# Designing a minibinder against an HPt domain

A histidine on the face of a helix marks this site on an HPt domain-containing protein from unclassified Chloroflexota. Arginines lie to one side of it, and a glycine and a patch of aromatic residues lie to the other.

Target sequence: MRPEDDPPWDADELRAIWEEHRPTTFARVAALERAVVLLAEGRLGDGDARSARREAHSLSGAVSFFGYDEASRIAAELETIFSDATRADPDRLHDMVVKLRSELERLPYTS

Starting binder, 63 residues: PSAISILAKFKGFKAREVIDIFDYGWDVGYDAYLDSEDEDEDEIEIILKNPEIFLIKILKLLN

The binder's second helix runs across the site, past the target's His57. Its first helix meets the aromatic patch around the target's Trp9 and Phe65. All structures and binding effects described here are computed, and none is measured. Each mutant is made from the running best and compared with it, beginning with the starting binder.

1. Is phenylalanine in place of Leu48 favourable or unfavourable for binding? The prediction is unfavourable, so leucine stays. In the binder's third helix, Leu48 uses its backbone to hydrogen-bond to the target's His57. Phenylalanine rests against that histidine but loses the bond, and the binder's Tyr30 loses its hydrogen bond to the target's Arg53. The larger ring may nudge the backbone out of position.

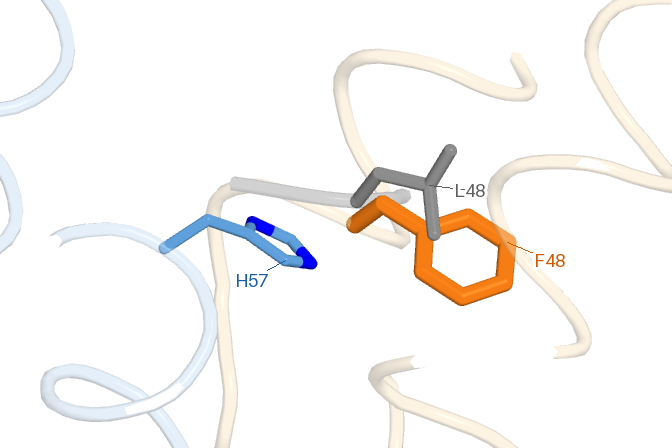
Phenylalanine in place of Leu48 beside His57, with the old side chain gray, the new one orange and the target's residue blue. Throughout, dashed lines are the polar contacts of just the one model drawn; the text counts only contacts that most of the models share.

2. Should isoleucine in place of Ala3, leucine in place of Ile4 and asparagine in place of Asp23 go forward? Yes; together they boost predicted binding, and this mutant becomes the running best. In the first helix, Ile3 keeps alanine's contacts with the target's Ser64 and Phe65, while Leu4 retains Tyr109 but gives up Pro8, Phe65 and Phe66. In the second helix, Asn23 settles against the target's Ala62, which aspartate only grazes. More hydrophobic bulk at position 3 or less charge at 23 could help, but the changes cannot be credited separately.

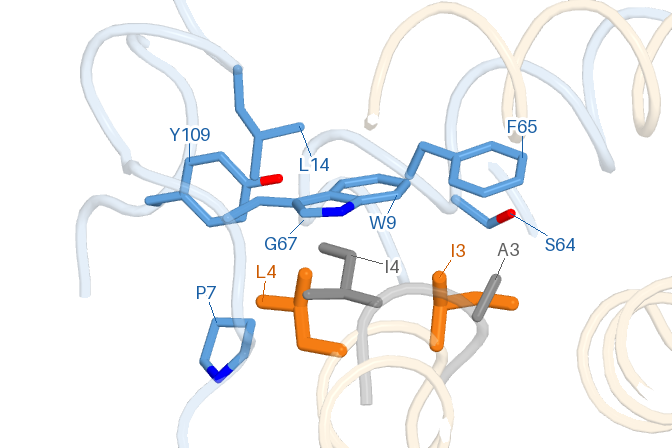
Leucine in place of Ile4 and isoleucine in place of Ala3, with target residues including Ser64, Phe65 and Tyr109.

3. If serine in place of Ala8, serine in place of Ala15 and glutamate in place of Asp40 were the only differences from the running best, would binding remain the same? Yes, it is expected to stay about level, and none is kept. Ser15, in the second helix, preserves contact with the target's Trp9 and adds a hydrogen bond to Glu13. Binder position 8 still only brushes the target's Pro8, and loop position 40 has no lasting partner. The new bond may simply replace one with water.

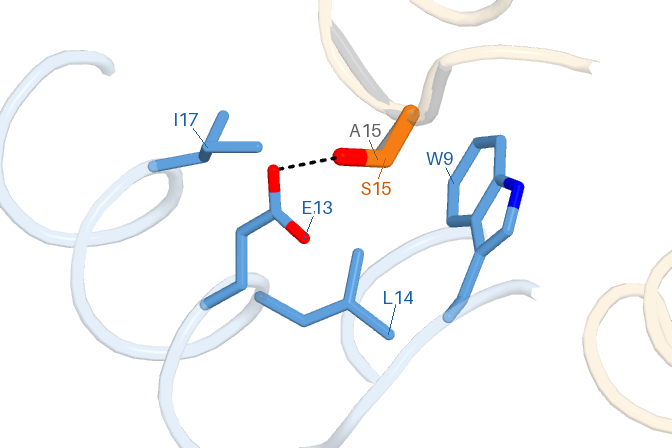
Serine in place of Ala15, with the target's Trp9, Glu13, Leu14 and Ile17.

4. How would lysine in place of Arg16, proline in place of Asp27 and methionine in place of Tyr30 change the interaction? They would greatly weaken it, by prediction, and are dropped. In the running best's second helix, Arg16 forms a salt bridge with the target's Glu20, Asp27 hydrogen-bonds to its Ser58, and Tyr30 lies against its Arg54 and His57 while bonding to Glu79. The mutant cannot be placed reliably, so its contacts are unknown. Proline, which disrupts helices, is a plausible cause, though any of the changes could contribute.

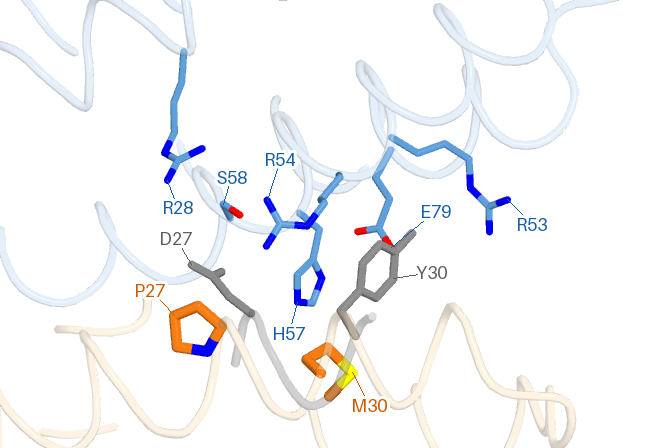
Methionine in place of Tyr30 and proline in place of Asp27, laid onto the earlier design's pose near the target's Arg54, His57, Ser58 and Glu79.

5. What's the likely effect of methionine in place of Phe22? A large loss in computed binding, so phenylalanine remains. Its ring reaches from the second helix to cover the target's Gly61 and Phe65, whereas methionine meets only Phe65. The binder's Ile19 also loses touch with the target's Trp9 and Phe65. Glycine has no side chain and leaves a flat spot on a helix, which a rigid ring probably covers better than a flexible chain does.

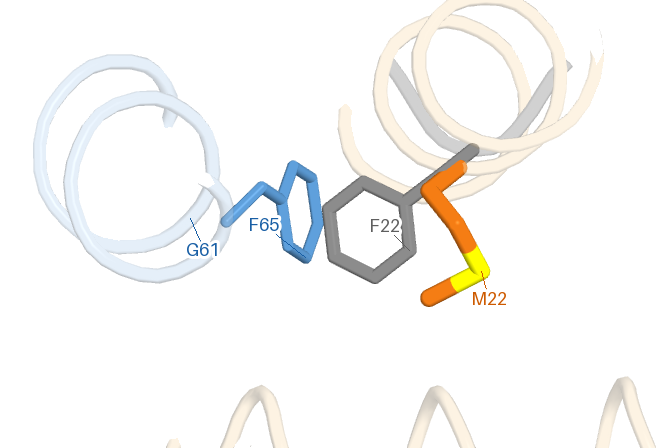
Methionine in place of Phe22, with the target's Gly61 and Phe65.

6. Is alanine in place of Leu7 favourable or unfavourable? Favourable for predicted binding, and Ala7 joins the running best. This first-helix position goes from touching the target's Pro8, Trp9 and Phe65 to touching Trp9 alone, and the binder's Phe13 loses a backbone hydrogen bond to that tryptophan. In exchange, the binder's Leu4 reaches the target's Trp9 and Leu14, and Ala8 meets the target's Pro8. Removing leucine's branched side chain may let the helix settle more comfortably.

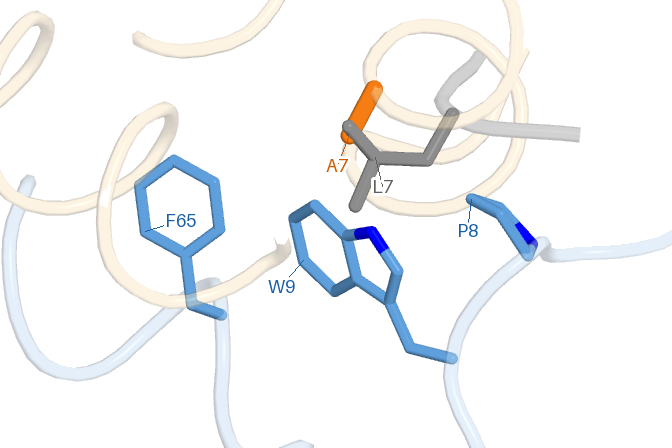
Alanine in place of Leu7, with the target's Pro8, Trp9 and Phe65.

7. Should alanine in place of Ile3, isoleucine in place of Leu4 and aspartate in place of Asn23 go forward? No; they severely undermine modelled binding. These changes restore the starting residues while keeping Ala7. Binder position 3 loses the target's Ser64, position 4 trades Trp9 and Leu14 for Phe65, and position 23 only skims Ala62. The backbone bond from the binder's Phe13 returns without rescuing the mutant. Ile3, Leu4 and Asn23 thus appear useful as a group with either leucine or alanine at position 7.

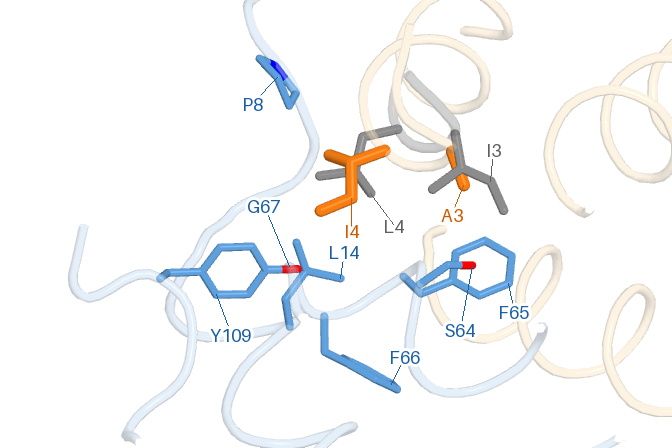
Isoleucine in place of Leu4 and alanine in place of Ile3, with target residues including Leu14, Ser64, Phe65 and Tyr109.

8. If tyrosine in place of Pro51 were the only difference from the running best, would binding remain the same? No, it is predicted to fall sharply, and proline stays. Pro51, in the fourth helix, sits against the target's Gly61. With tyrosine, no trustworthy bound arrangement emerges. A reasonable inference is that the proteins approach too closely here to admit a long aromatic side chain, although proline may also help shape the binder.

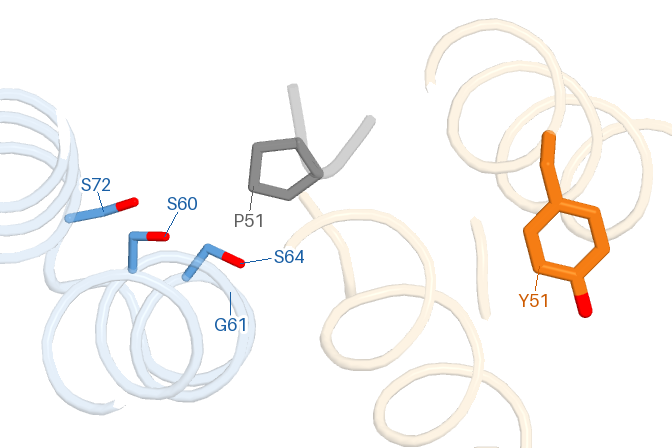
Tyrosine in place of Pro51, laid onto the earlier design's pose near the target's Ser60, Gly61, Ser64 and Ser72.

9. How would arginine in place of Trp26 change the interaction? It would weaken it in the model, so tryptophan is retained. Trp26, midway along the second helix, hydrogen-bonds with the target's His57 and lies over both His57 and Gly61. Arginine keeps some of this but loses the bond between side chains and the glycine contact. The binder's Leu48 also comes away from His57. A slender, charged chain seems a poor substitute for a broad ring with a fixed hydrogen-bond donor.

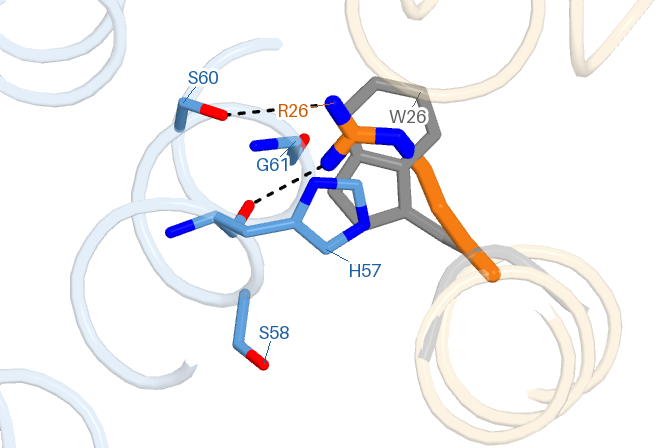
Arginine in place of Trp26, with the target's His57, Ser58, Ser60 and Gly61.

10. What's the likely effect of serine in place of Ala8, by itself? No real change in predicted binding, and the running best keeps alanine. Ala8 rests on the target's Pro8, while serine only grazes the target's Asp6, Pro7 and Pro8. This first-helix contact appears to contribute little, which agrees with the neutral third mutant.

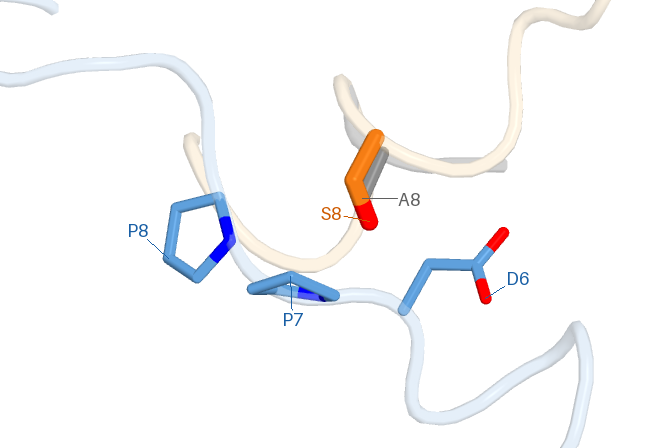
Serine in place of Ala8, with the target's Asp6, Pro7 and Pro8.

11. Are alanine in place of Ile3, serine in place of Ala8 and asparagine in place of Asp31 favourable or unfavourable together? Strongly unfavourable for computed binding, so all are discarded. Ala3 scarcely reaches the target's Ser64 and Phe65, and Ser8 loosens from its Pro8. In the second helix, uncharged Asn31 cannot maintain aspartate's salt bridge with the target's Arg54. Since Ser8 alone looks neutral, suspicion falls on the lost bulk at position 3, the lost charge at 31, or both.

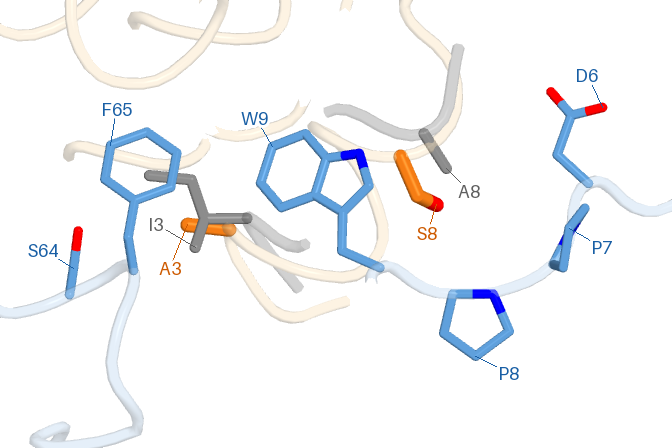
Serine in place of Ala8 and alanine in place of Ile3, with target residues including Pro8, Trp9, Ser64 and Phe65.

12. Should glutamine in place of Tyr30 be carried forward? No; it lowers predicted binding. Glutamine still touches the target's His57 and hydrogen-bonds to Glu79, but it lacks the ring's close fit against Arg54 and Glu79. Preserving the hydrogen bond therefore seems insufficient. Charged side chains have hydrocarbon stems, and tyrosine probably contributes by lying against them.

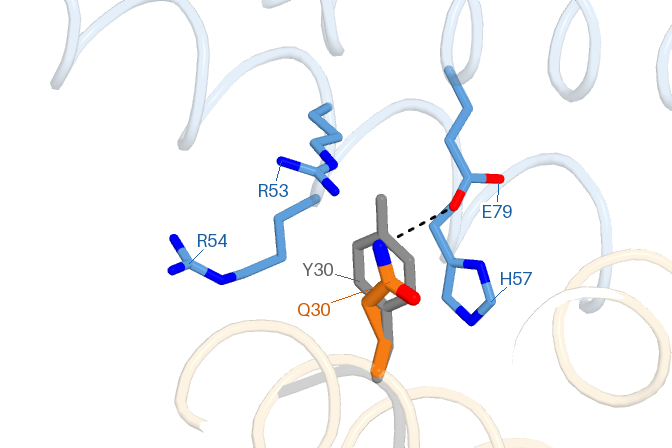
Glutamine in place of Tyr30, with the target's Arg53, Arg54, His57 and Glu79.

13. If tyrosine in place of Phe22 were the only difference, would binding remain the same? No, a steep decrease is predicted, and Phe22 stays. Tyrosine keeps contact with the target's Gly61 and Phe65 and even adds a hydrogen bond to the glycine's backbone. Meanwhile, the binder's Pro51 moves from that glycine to the target's Ser64. The hydroxyl may crowd a tight space, but the contacts do not fully explain so large a loss.

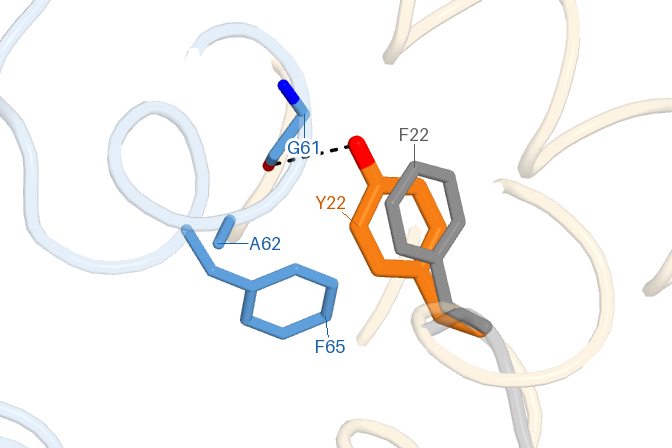
Tyrosine in place of Phe22, with the target's Gly61, Ala62 and Phe65.

14. How would glycine in place of Ala7, leucine in place of Trp26 and tyrosine in place of Asp31 change the interaction? They are expected to weaken it drastically, and none is adopted. In the running best, these positions touch the target's Trp9, His57 and Arg54, respectively. The mutant's position on the target is too uncertain to read contacts from. Chemistry offers several possible causes: glycine destabilizes helices, leucine lacks tryptophan's side-chain donor, and tyrosine removes the charge facing the arginine.

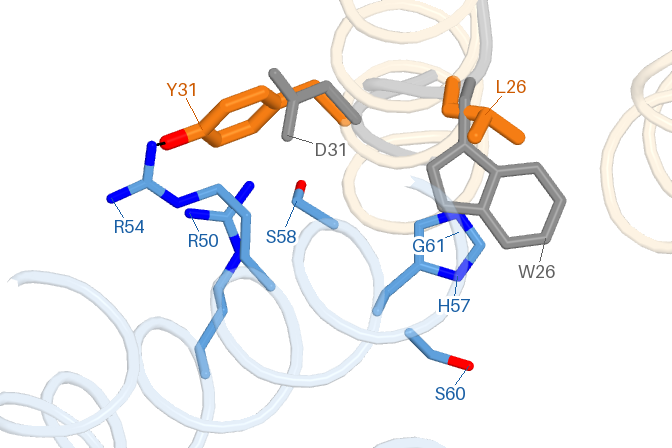
Leucine in place of Trp26 and tyrosine in place of Asp31, with target residues including Arg54, His57 and Gly61.

15. What's the likely effect of methionine in place of Ala7? A gain in predicted binding, making this mutant the running best. Methionine keeps alanine's contact with the target's Trp9 and extends to Phe65, although the binder's Leu4, Val18 and Ile19 lose touch with that tryptophan. Leucine at position 7 also reaches both rings yet fares worse than alanine, so reach alone is no explanation. Methionine's flexible, unbranched chain may fit where leucine's fork is awkward.

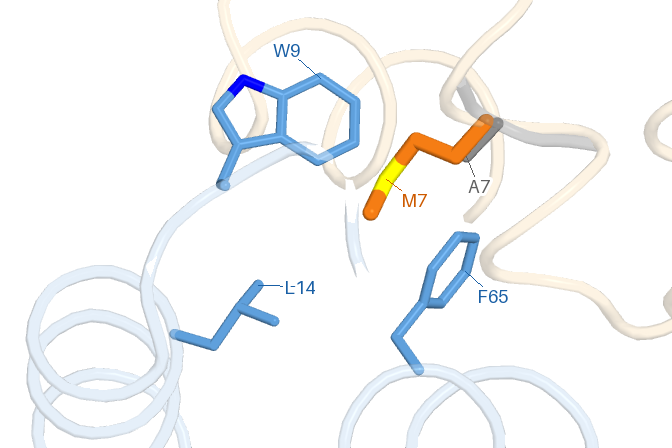
Methionine in place of Ala7, with the target's Trp9, Leu14 and Phe65.

16. Is aspartate in place of Leu4 favourable or unfavourable? Unfavourable for modelled binding, so leucine is kept. Leu4 leans on the target's Tyr109, whereas aspartate finds no stable partner. Renewed contacts from the binder's Phe13 and Val18 to the target's Trp9 do not make up the difference. A short, charged side chain probably prefers water to this aromatic surface.

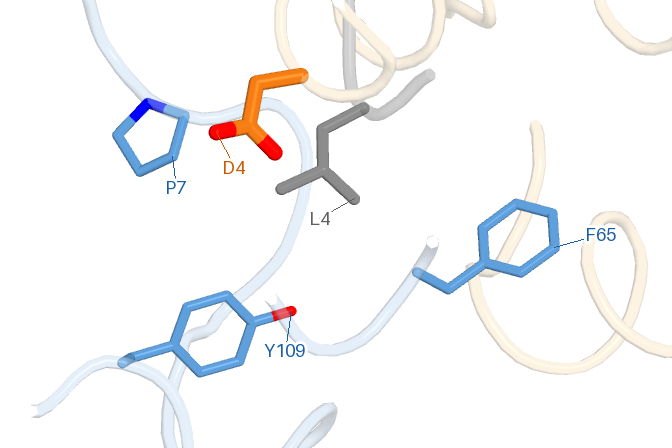
Aspartate in place of Leu4, with the target's Pro7, Phe65 and Tyr109.

The best design overall is the fifteenth mutant, carrying isoleucine in place of Ala3, leucine in place of Ile4, methionine in place of Leu7 and asparagine in place of Asp23. Its predicted binding is far better than the starting binder's, and its interface is modelled with confidence.

Final sequence: PSILSIMAKFKGFKAREVIDIFNYGWDVGYDAYLDSEDEDEDEIEIILKNPEIFLIKILKLLN

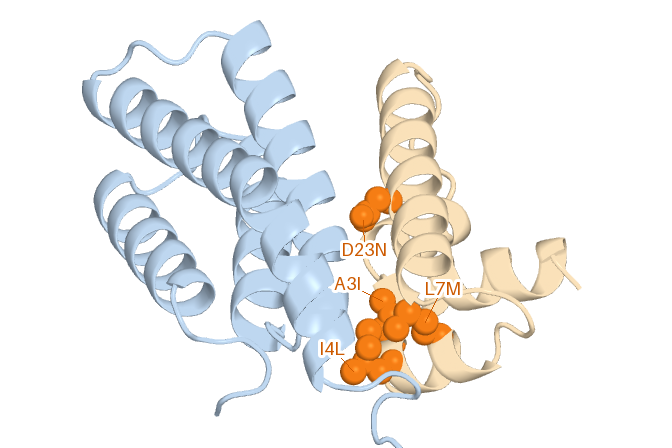
The whole final complex, with the target pale blue, the binder pale orange and the side chains that differ from the start as orange spheres.

What, then, does this target want from a binder? Around its His57 and Gly61, the predictions favor a row of aromatic rings from the binder's second helix: Phe22 with no added hydroxyl, Trp26 to cover and hydrogen-bond to the histidine, and Tyr30 to lie against the target's Arg54 and Glu79. Flexible replacements fare worse at each. Nearby, the binder's Leu48 and Pro51 are preferred to the larger rings tried there.

At the target's Trp9, Phe65 and Tyr109, the predictions favor hydrophobic side chains of the proper shape. Methionine does best at binder position 7, and leucine beats aspartate at 4. Ile3 and neutral Asn23 are supported as part of a group with Leu4.

The favored design also pairs charges, with its Arg16 facing the target's Glu20 and its Asp31 and Asp35 facing the target's Arg54 and Arg50, although no mutant tests these pairs alone. The predictions argue against crowding the target's Gly61, against trading a close-fitting ring for a hydrogen bond and, less directly, against proline within the second helix.